# Designing a minibinder for a Lokiarchaeota zinc ribbon protein

The target was the TFIIB-type zinc ribbon-containing protein from Candidatus Lokiarchaeota archaeon.

Target sequence: MSSEKYKKELLCPECGSIGAIYVLKVIKDKTILKQRCPDHGSRKYKLPLNVLKDLYPEIIDAIYRCYYCGDKINPNHIKQSDPWTLVKGDCEIHGKKLPYQKIWASVYSDLKDIEIHPKDEEENHKESLEMVNCPNCGTEFKKKPDQDYCEFCLKKVK

Starting binder: DMLMMLESDVIDNPGDKDVIERFVDYMLEYMKRNGVTIFKKSKEEIIKMLSDEESGIRYAAMLSDSVDDAIDENQ

The predicted pose of the binder on its target:
């Protein structure tokens, strides 16, 4: 319910178009977004951090757009520059003249996880994780199914 | 926006003094035109910060975003 009213924030208030998000940053419990309408210019808005996950498909769609025209792009230049992931793609019309989009690195990592696993994550998490003690250091940790090493002492465990 | 394009040139050409100077010159003039001041550093000090190949990209991205925020608050 509450996330539906925030979906309108991604649309240009003048024409309803979806433009490129060129800045996305996290401050405390809020996300600040800067988005450009090709016809009506840039605007800044805020989303609560706890709503952001419900809007990841819409946010992904808006990040993968040309800054100048809003056409869909695929990013092909990604640089990490703490706290940012700097993202750049090619536009069919504007070529390689796009500015870097600045996305908060933790948010971009979450977006990549959704892109890889677009279906219900609950099915991917049916297997329960067991708490185990490392036989080398005694540290209790949550063992993943594929994990061969203790996270703390880095020695092999079965 | 010319500031974002010049920023992106710095990101693509780290340590390039001509590229860095163009970004700084435009940024400082853009700030002046819009009546904002968010740095106490001289032009030369800012160029030195941006000239470091490891941290210069981070500073360019931070400066550009900070200027944009300051202008928005001033309007």
């Amino acid at each position: 319910m509450s996330s539906e009213k925030y979906k309108k924030e991604l649309l240009c208030p003048e024409c309803g178009s979806i433009g490129a998000i060129y800045v996305l940053k996290v401050i405390k419990d809020k996300t600040i977004l800067k988005q450009r309408c090709p016809d009506h210019g840039s605007r800044k808005y805020k989303l609560p951090l706890n709503v952001l996950k419900d809007l990841y498909p819409e946010i992904i769609d808006a990040i993968y757009r040309c800054y100048y025209c809003g056409d869909k792009i695929n990013p092909n230049h990604i640089k990490q520059s703490d706290p940012w992931t700097l993202v750049k793609g090619d536009c069919e019309i504007h070529g390689k003249k796009l500015p870097y989009q600045k996305i908060w690195a933790s948010v971009y990592s979450d977006l990549k996880d959704i892109e890889i696993h677009p279906k219900d994550e609950e099915e991917n998490h049916k297997e329960s994780l067991e708490m185990v003690n490392c036989p080398n250091c005694g540290t209790e940790f949550k063992k993943k199914p594929d994990q061969d090493y203790c996270e703390f002492c880095l020695k092999k465990v079965k | 926006d010319m500031l974002m394009m010049l920023e992106s040139d710095v990101i693509d050409n780290p340590g390039d003094k001509d590229v860095i100077e163009r970004f700084v010159d435009y940024m400082l003039e853009y700030m002046k035109r819009n009546g904002v001041t968010i740095f106490k550093k001289s032009k030369e000090e800012i160029i030195k910060m941006l000239s470091d190949e490891e941290s210069g990209i981070r500073y360019a991205a931070m400066l550009s975003d900070s200027v944009d925020d300051a202008i928005d608050e001033n309007q």

Nothing here was measured experimentally; all structures and binding effects are computational predictions.

## Helices 1 and 4 against the target's strands and loops

Following M5L and I57V, the binder was predicted to bind about as strongly as before, so the starting design remained the incumbent. In helix 1, Met5 had grazed the target's Tyr68, whereas leucine rested on its Pro99. In helix 4, valine stayed as marginal to the target's Ser81 and Leu86 as Ile57 had been. These conservative swaps seemed tolerable, although binder Asp69 lost its salt bridge to target Lys44.

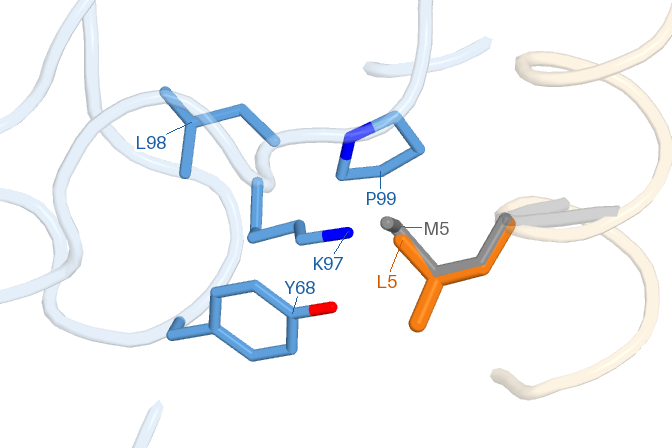
M5L near target Tyr68 and Pro99, with the old side chain gray, the new one orange and target residues blue. These views use one predicted model apiece and draw its polar contacts as dashes; the text follows the consensus of the predictions, so the two can differ.

I11V and R58Y, applied to the incumbent, yielded an equivalent predicted binder and were not kept. Valine preserved Ile11's contacts with the target's Lys79, Leu86 and Tyr100. Tyr58 leaned on target Pro83 instead of Asp82 but retained the hydrogen bond to Ser81, which came from the binder's backbone and so needed no particular side chain.

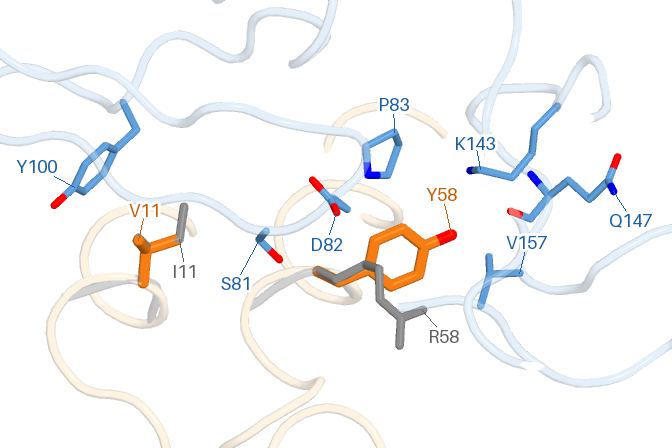
R58Y and I11V with target Ser81, Asp82, Pro83 and Tyr100.

A61M with S64I likely disfavored complex formation, and the incumbent stayed. Ala61 had sat against the target's Trp84 with its backbone hydrogen-bonded to Lys102. Methionine reached target Leu86 as well but lost that bond, while position 64 still only brushed Lys102. The binder shifted and its Arg58 let go of target Ser81, suggesting that the added bulk kept helix 4 from seating properly.

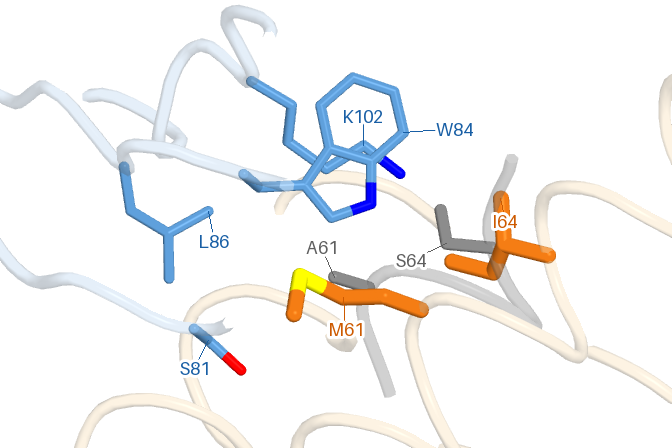
A61M and S64I with target Ser81, Trp84, Leu86 and Lys102.

Following K40P and D72E, predicted binding was essentially unchanged, as was the incumbent. Loop position 40 made no lasting contact with either residue. The longer Glu72 formed a salt bridge with the target's Lys44, which aspartate had hardly reached, but binder Asp68 lost its bridge to target Lys34, perhaps cancelling the gain.

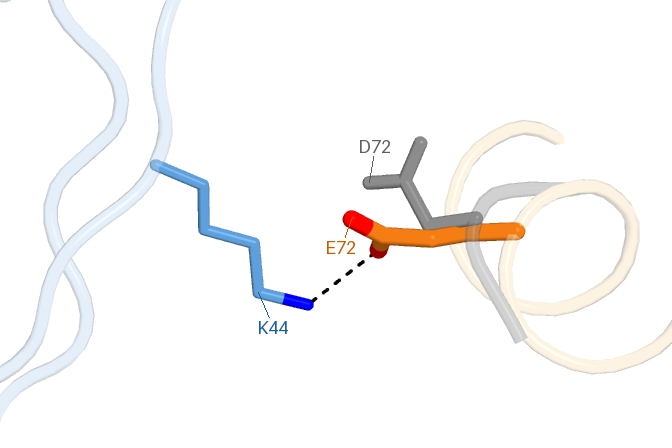
D72E beside target Lys44.

D12N and I57K yielded a far looser predicted binder and were discarded. Asp12 had formed a salt bridge with the target's Lys88 and both hydrogen-bonded to and lain against Tyr100; neutral asparagine kept only the hydrogen bond. Lys57 merely skimmed target Ser81, and binder Ile11 lost its backbone bond to target Lys79. Removing an acid and adding a base plausibly both suited this lysine-rich surface poorly.

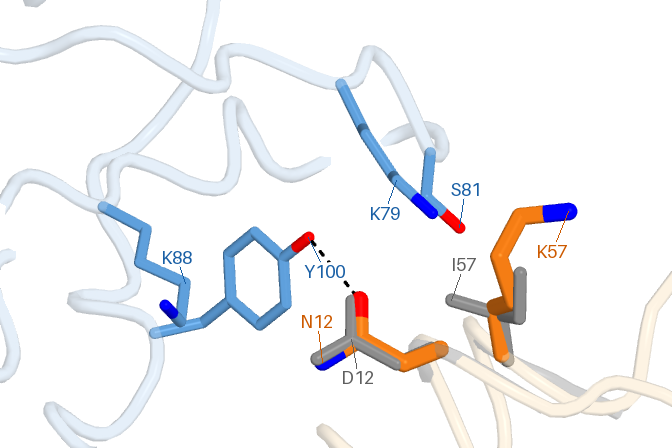
D12N and I57K with target Lys79, Ser81, Lys88 and Tyr100.

S8E with D12L likely disfavored complex formation severely, leaving the incumbent in place. Ser8 had hydrogen-bonded to the backbone of the target's Tyr100, and leucine could supply neither Asp12's charge nor its hydrogen bond. The variant could not be placed reliably on the target, so losing these polar anchors was only a possible explanation.

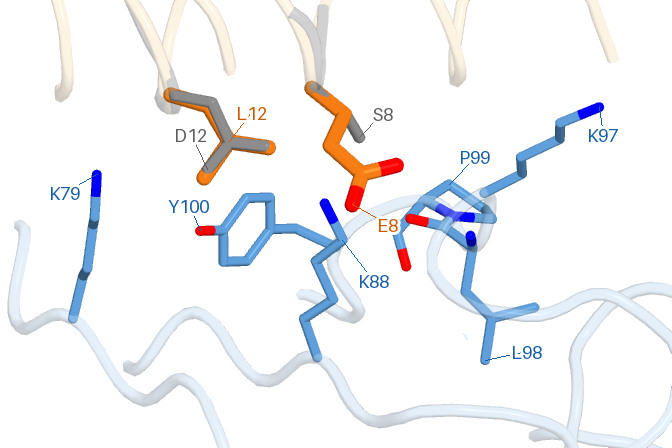
S8E and D12L laid onto the earlier design's pose, near target Lys88 and Tyr100.

## The binder's N-terminal end, around target Tyr67 and Lys102

Following D1T and K40P, the binder was predicted to bind more strongly, and this design became the incumbent. Asp1 had only skirted the target's Tyr67, whereas Thr1 made a backbone hydrogen bond to it. Pro40 lightly touched target Leu154 and may have stiffened its own loop. K40P had brought no net gain alongside D72E, which hinted at a role for Thr1 without isolating it.

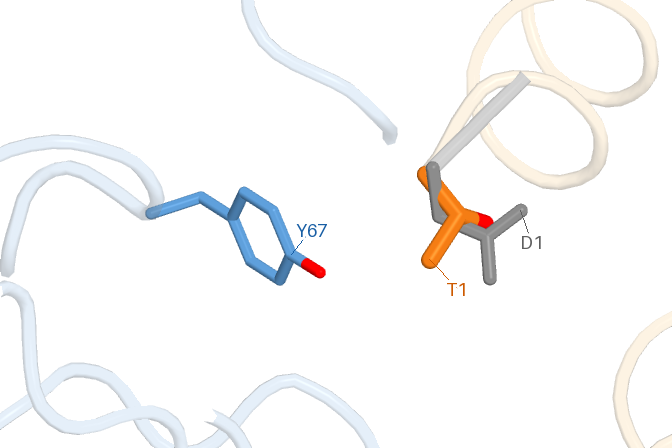
D1T beside target Tyr67.

M4L and E7K, applied to this new incumbent, yielded a much looser predicted binder and were dropped. Met4 had nestled among the target's Tyr22, Tyr67 and Pro99, and Glu7 had paired with its Lys102. No trustworthy pose emerged for the variant. Charge reversal opposite a lysine was the obvious suspect, though branched leucine may also have fitted less well than flexible methionine.

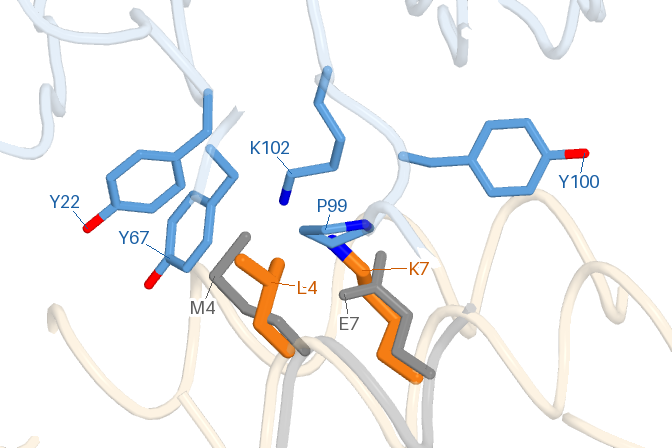
M4L and E7K with target Tyr22, Tyr67, Pro99 and Lys102.

E7R with E73T likely disfavored complex formation strongly and was also rejected. Arg7 found a hydrogen bond to the backbone of target Tyr100, but put positive charge beside Lys102 where Glu7 had made a salt bridge. Thr73 gave up the glutamate's bridge to target Lys155, and binder Asp65 switched from target Lys34 to Lys102. Both designs with a base at position 7 had fared badly, consistent with a need for an acid there.

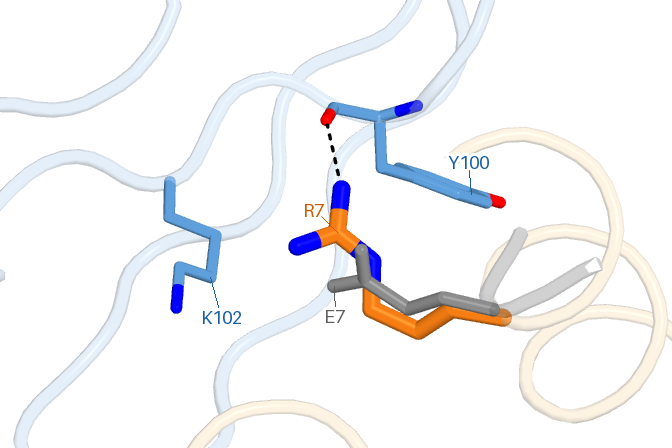
E7R with target Tyr100 and Lys102.

## The binder's 40–41 loop and the neighboring helix faces

Following M5F and K41A, predicted binding was about as strong as before, and the incumbent held. Met5 now lay along the target's Lys97, Leu98 and Pro99, but phenylalanine only grazed Lys97. Ala41 largely gave up the lysine's contact with target Tyr149. Either these contacts mattered little or gains elsewhere compensated, including a salt bridge from binder Asp52 to target Lys144.

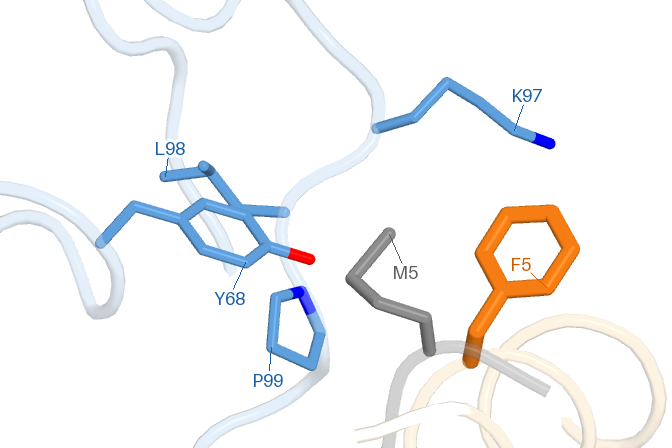
M5F near target Lys97, Leu98 and Pro99.

I57E and R58K yielded a looser predicted binder and were not adopted. Glu57 gained a salt bridge to the target's Lys79 and sat closer against Ser81 and Leu86 than isoleucine had. Lys58 kept the backbone bond to target Ser81 but lost the bridge Arg58 made with Glu151 in the incumbent. That loss, or the cost of stripping water from Glu57, may have outweighed the new pairing.

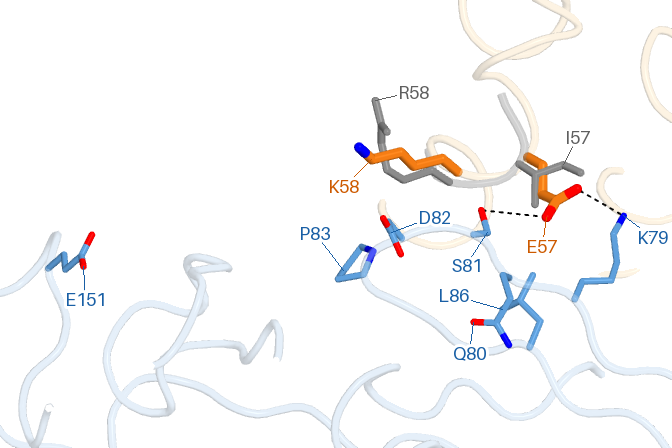
R58K and I57E with target Lys79, Ser81, Leu86 and Glu151.

I11W with P40Y likely disfavored complex formation by a wide margin, so the incumbent stayed. Trp11 still met the target's Leu86 and Tyr100, but lost Lys79, backbone bond included, and pressed against Lys102, where binder Glu7 lost its packing. Tyr40 made new contacts with target Asp148 and Tyr149. Since valine had been tolerated at position 11, tryptophan was probably too large, although removing the proline may have contributed.

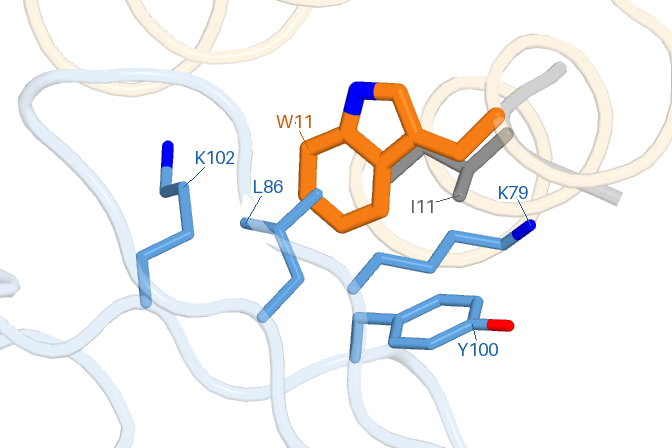
I11W with target Lys79, Leu86, Tyr100 and Lys102.

Following M5E and S8K, the binder was expected to bind about as strongly as the incumbent, which it did not replace. Glu5 traded methionine's packing for a hydrogen bond to the target's Tyr68. Lys8 gave up serine's bond to the target backbone but stretched along Lys88, Lys97, Pro99 and Tyr100. Ser8's bond therefore seemed replaceable, and added positive charge was not harmful everywhere, at least with an acid introduced nearby.

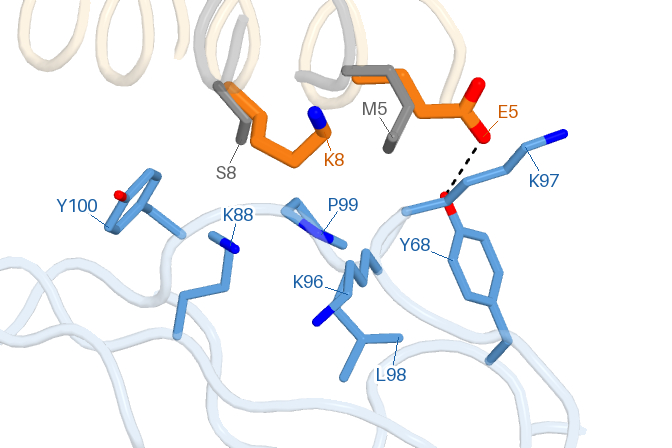
S8K and M5E with target Tyr68, Lys88, Lys97, Pro99 and Tyr100.

## Helix 4 along target Trp84 and the surrounding lysines

K41L and A61Q yielded a far looser predicted binder and were set aside. Leu41 retained little of the lysine's contact with target Tyr149. Gln61 kept the backbone bond to target Lys102 and added hydrogen bonds to Ser81, yet binder Arg58 lost its own bond to Ser81, as it had with Met61. Binder Asp65 and Asp69 also lost their bridges to target Lys34 and Lys44, respectively. Again, a larger residue at 61 appeared to disturb its neighbors.

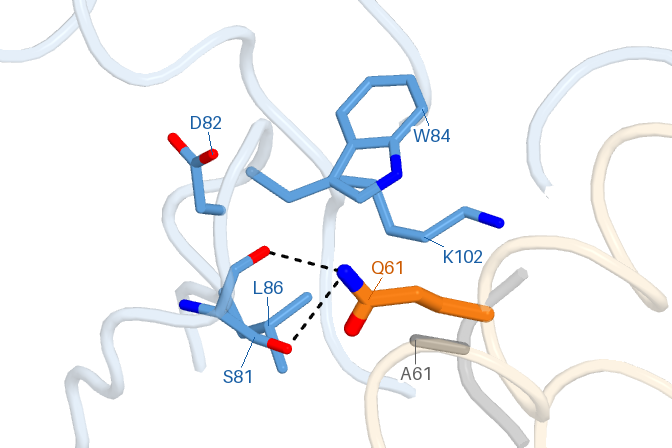
A61Q with target Ser81, Trp84 and Lys102.

M62N with S64A likely favored complex formation, and this design took over as the incumbent. Met62 had simply rested against the target's Phe152. Asparagine kept that contact while its amide hydrogen-bonded to target Trp84 and the backbone of Glu151, plausibly tying the helix to separate stretches of the target. Ala64 remained peripheral to target Lys102 but may have stabilized the helix, so the credit could not be divided.

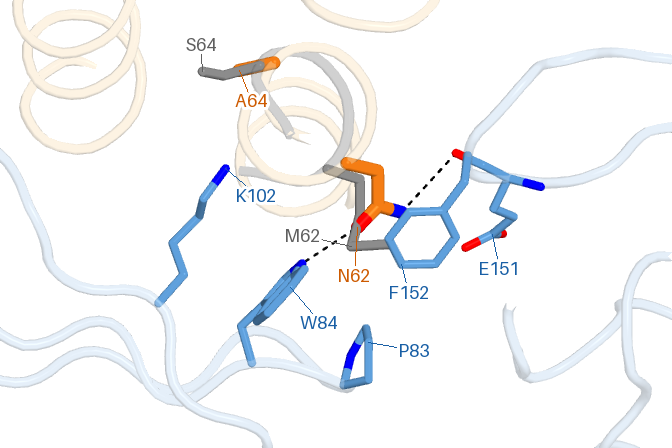
M62N and S64A with target Trp84, Lys102, Glu151 and Phe152.

Following S8Y and D69Q, predicted binding was much weaker, and the new incumbent stood. Tyr8 preserved the hydrogen bond to the backbone of target Tyr100 and added contact with Pro99. Gln69, however, lost the salt bridges Asp69 had made with the target's Lys25, Lys34 and Lys44, and binder Asp65 parted from Lys34 too. Neutralizing an acid amid this lysine cluster looked the likelier cause.

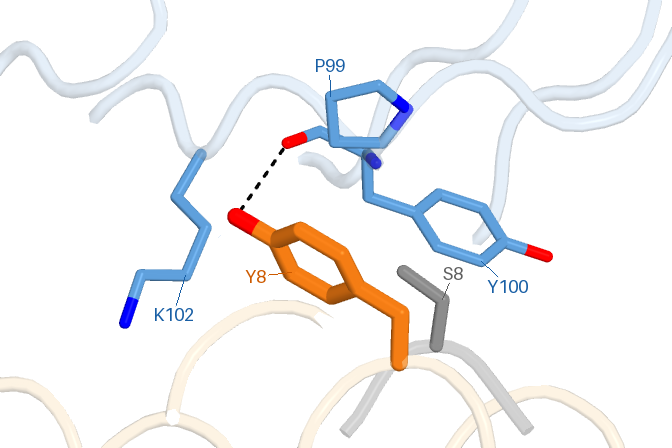
S8Y with target Pro99, Tyr100 and Lys102.

K41L and I57E, applied to the incumbent, yielded a looser predicted binder and were not retained. Lys41 had by now settled against the target's Leu154; leucine lost that contact, and binder Phe39 and Pro40 slipped off target Cys153 and Lys155. Glu57 exchanged isoleucine's packing against target Ser81 for a bridge to Lys79. Each mutation had now appeared in two poorer designs, though neither was tested alone.

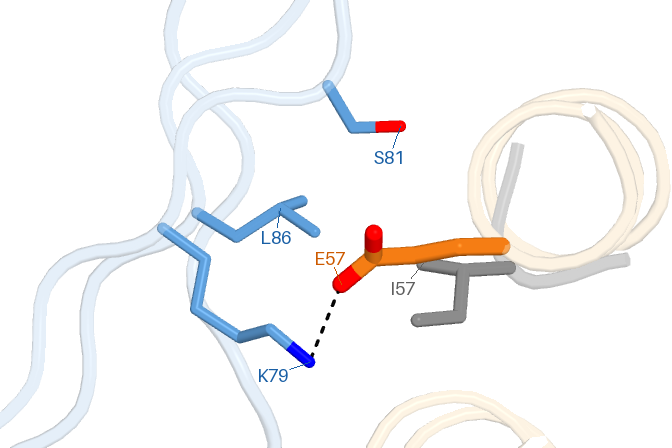
I57E with target Lys79, Ser81 and Leu86.

## What the target wants from a binder

The best design overall carried D1T, K40P, M62N and S64A. It had a confidently modelled interface and was predicted to bind far better than the starting design.

Final binder: TMLMMLESDVIDNPGDKDVIERFVDYMLEYMKRNGVTIFPKSKEEIIKMLSDEESGIRYAANLADSVDDAIDENQ

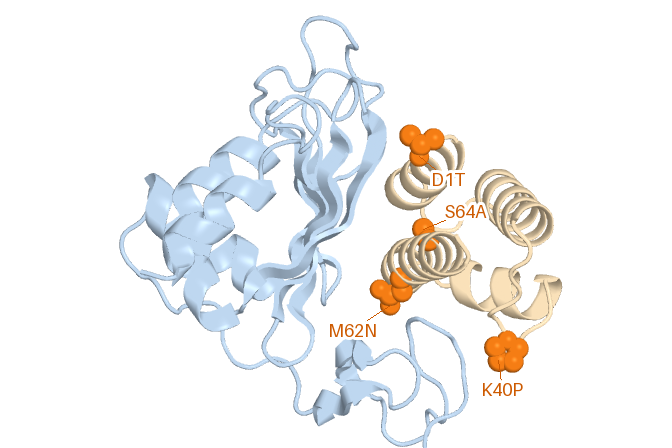
The final complex, with the target pale blue, the binder pale orange and side chains that differ from the start as orange spheres.

Above all, the predictions favored acids facing the target's lysines: binder Glu7 opposite Lys102, Asp12 opposite Lys88, and Asp65, Asp68, Asp69 and Asp72 along the patch formed by Lys25, Lys34 and Lys44. Glutamate also served at 72.

Between these charges, they favored close-fitting side chains: binder Met4 against target Tyr22, Tyr67 and Pro99, isoleucine or valine at 11 against target Leu86 and Tyr100, a modest hydrophobic residue at 57, and alanine at 61 against target Trp84. Binder Asn62 offered a short polar link to target Trp84 and Glu151, beside Ala64. Binder Arg58 and Tyr59 also engaged target Glu151, while the loop around Pro40 covered target Leu154. Position 5 was permissive, and Thr1's hydrogen bond did not persist in the final model.

The predictions argued against a base at 7, neutralizing 12 or 69, bulk at 11 or 61, and charge at 57, though all of these were tested with a second mutation. New salt bridges and hydrogen bonds often failed to help when existing contacts were lost in exchange.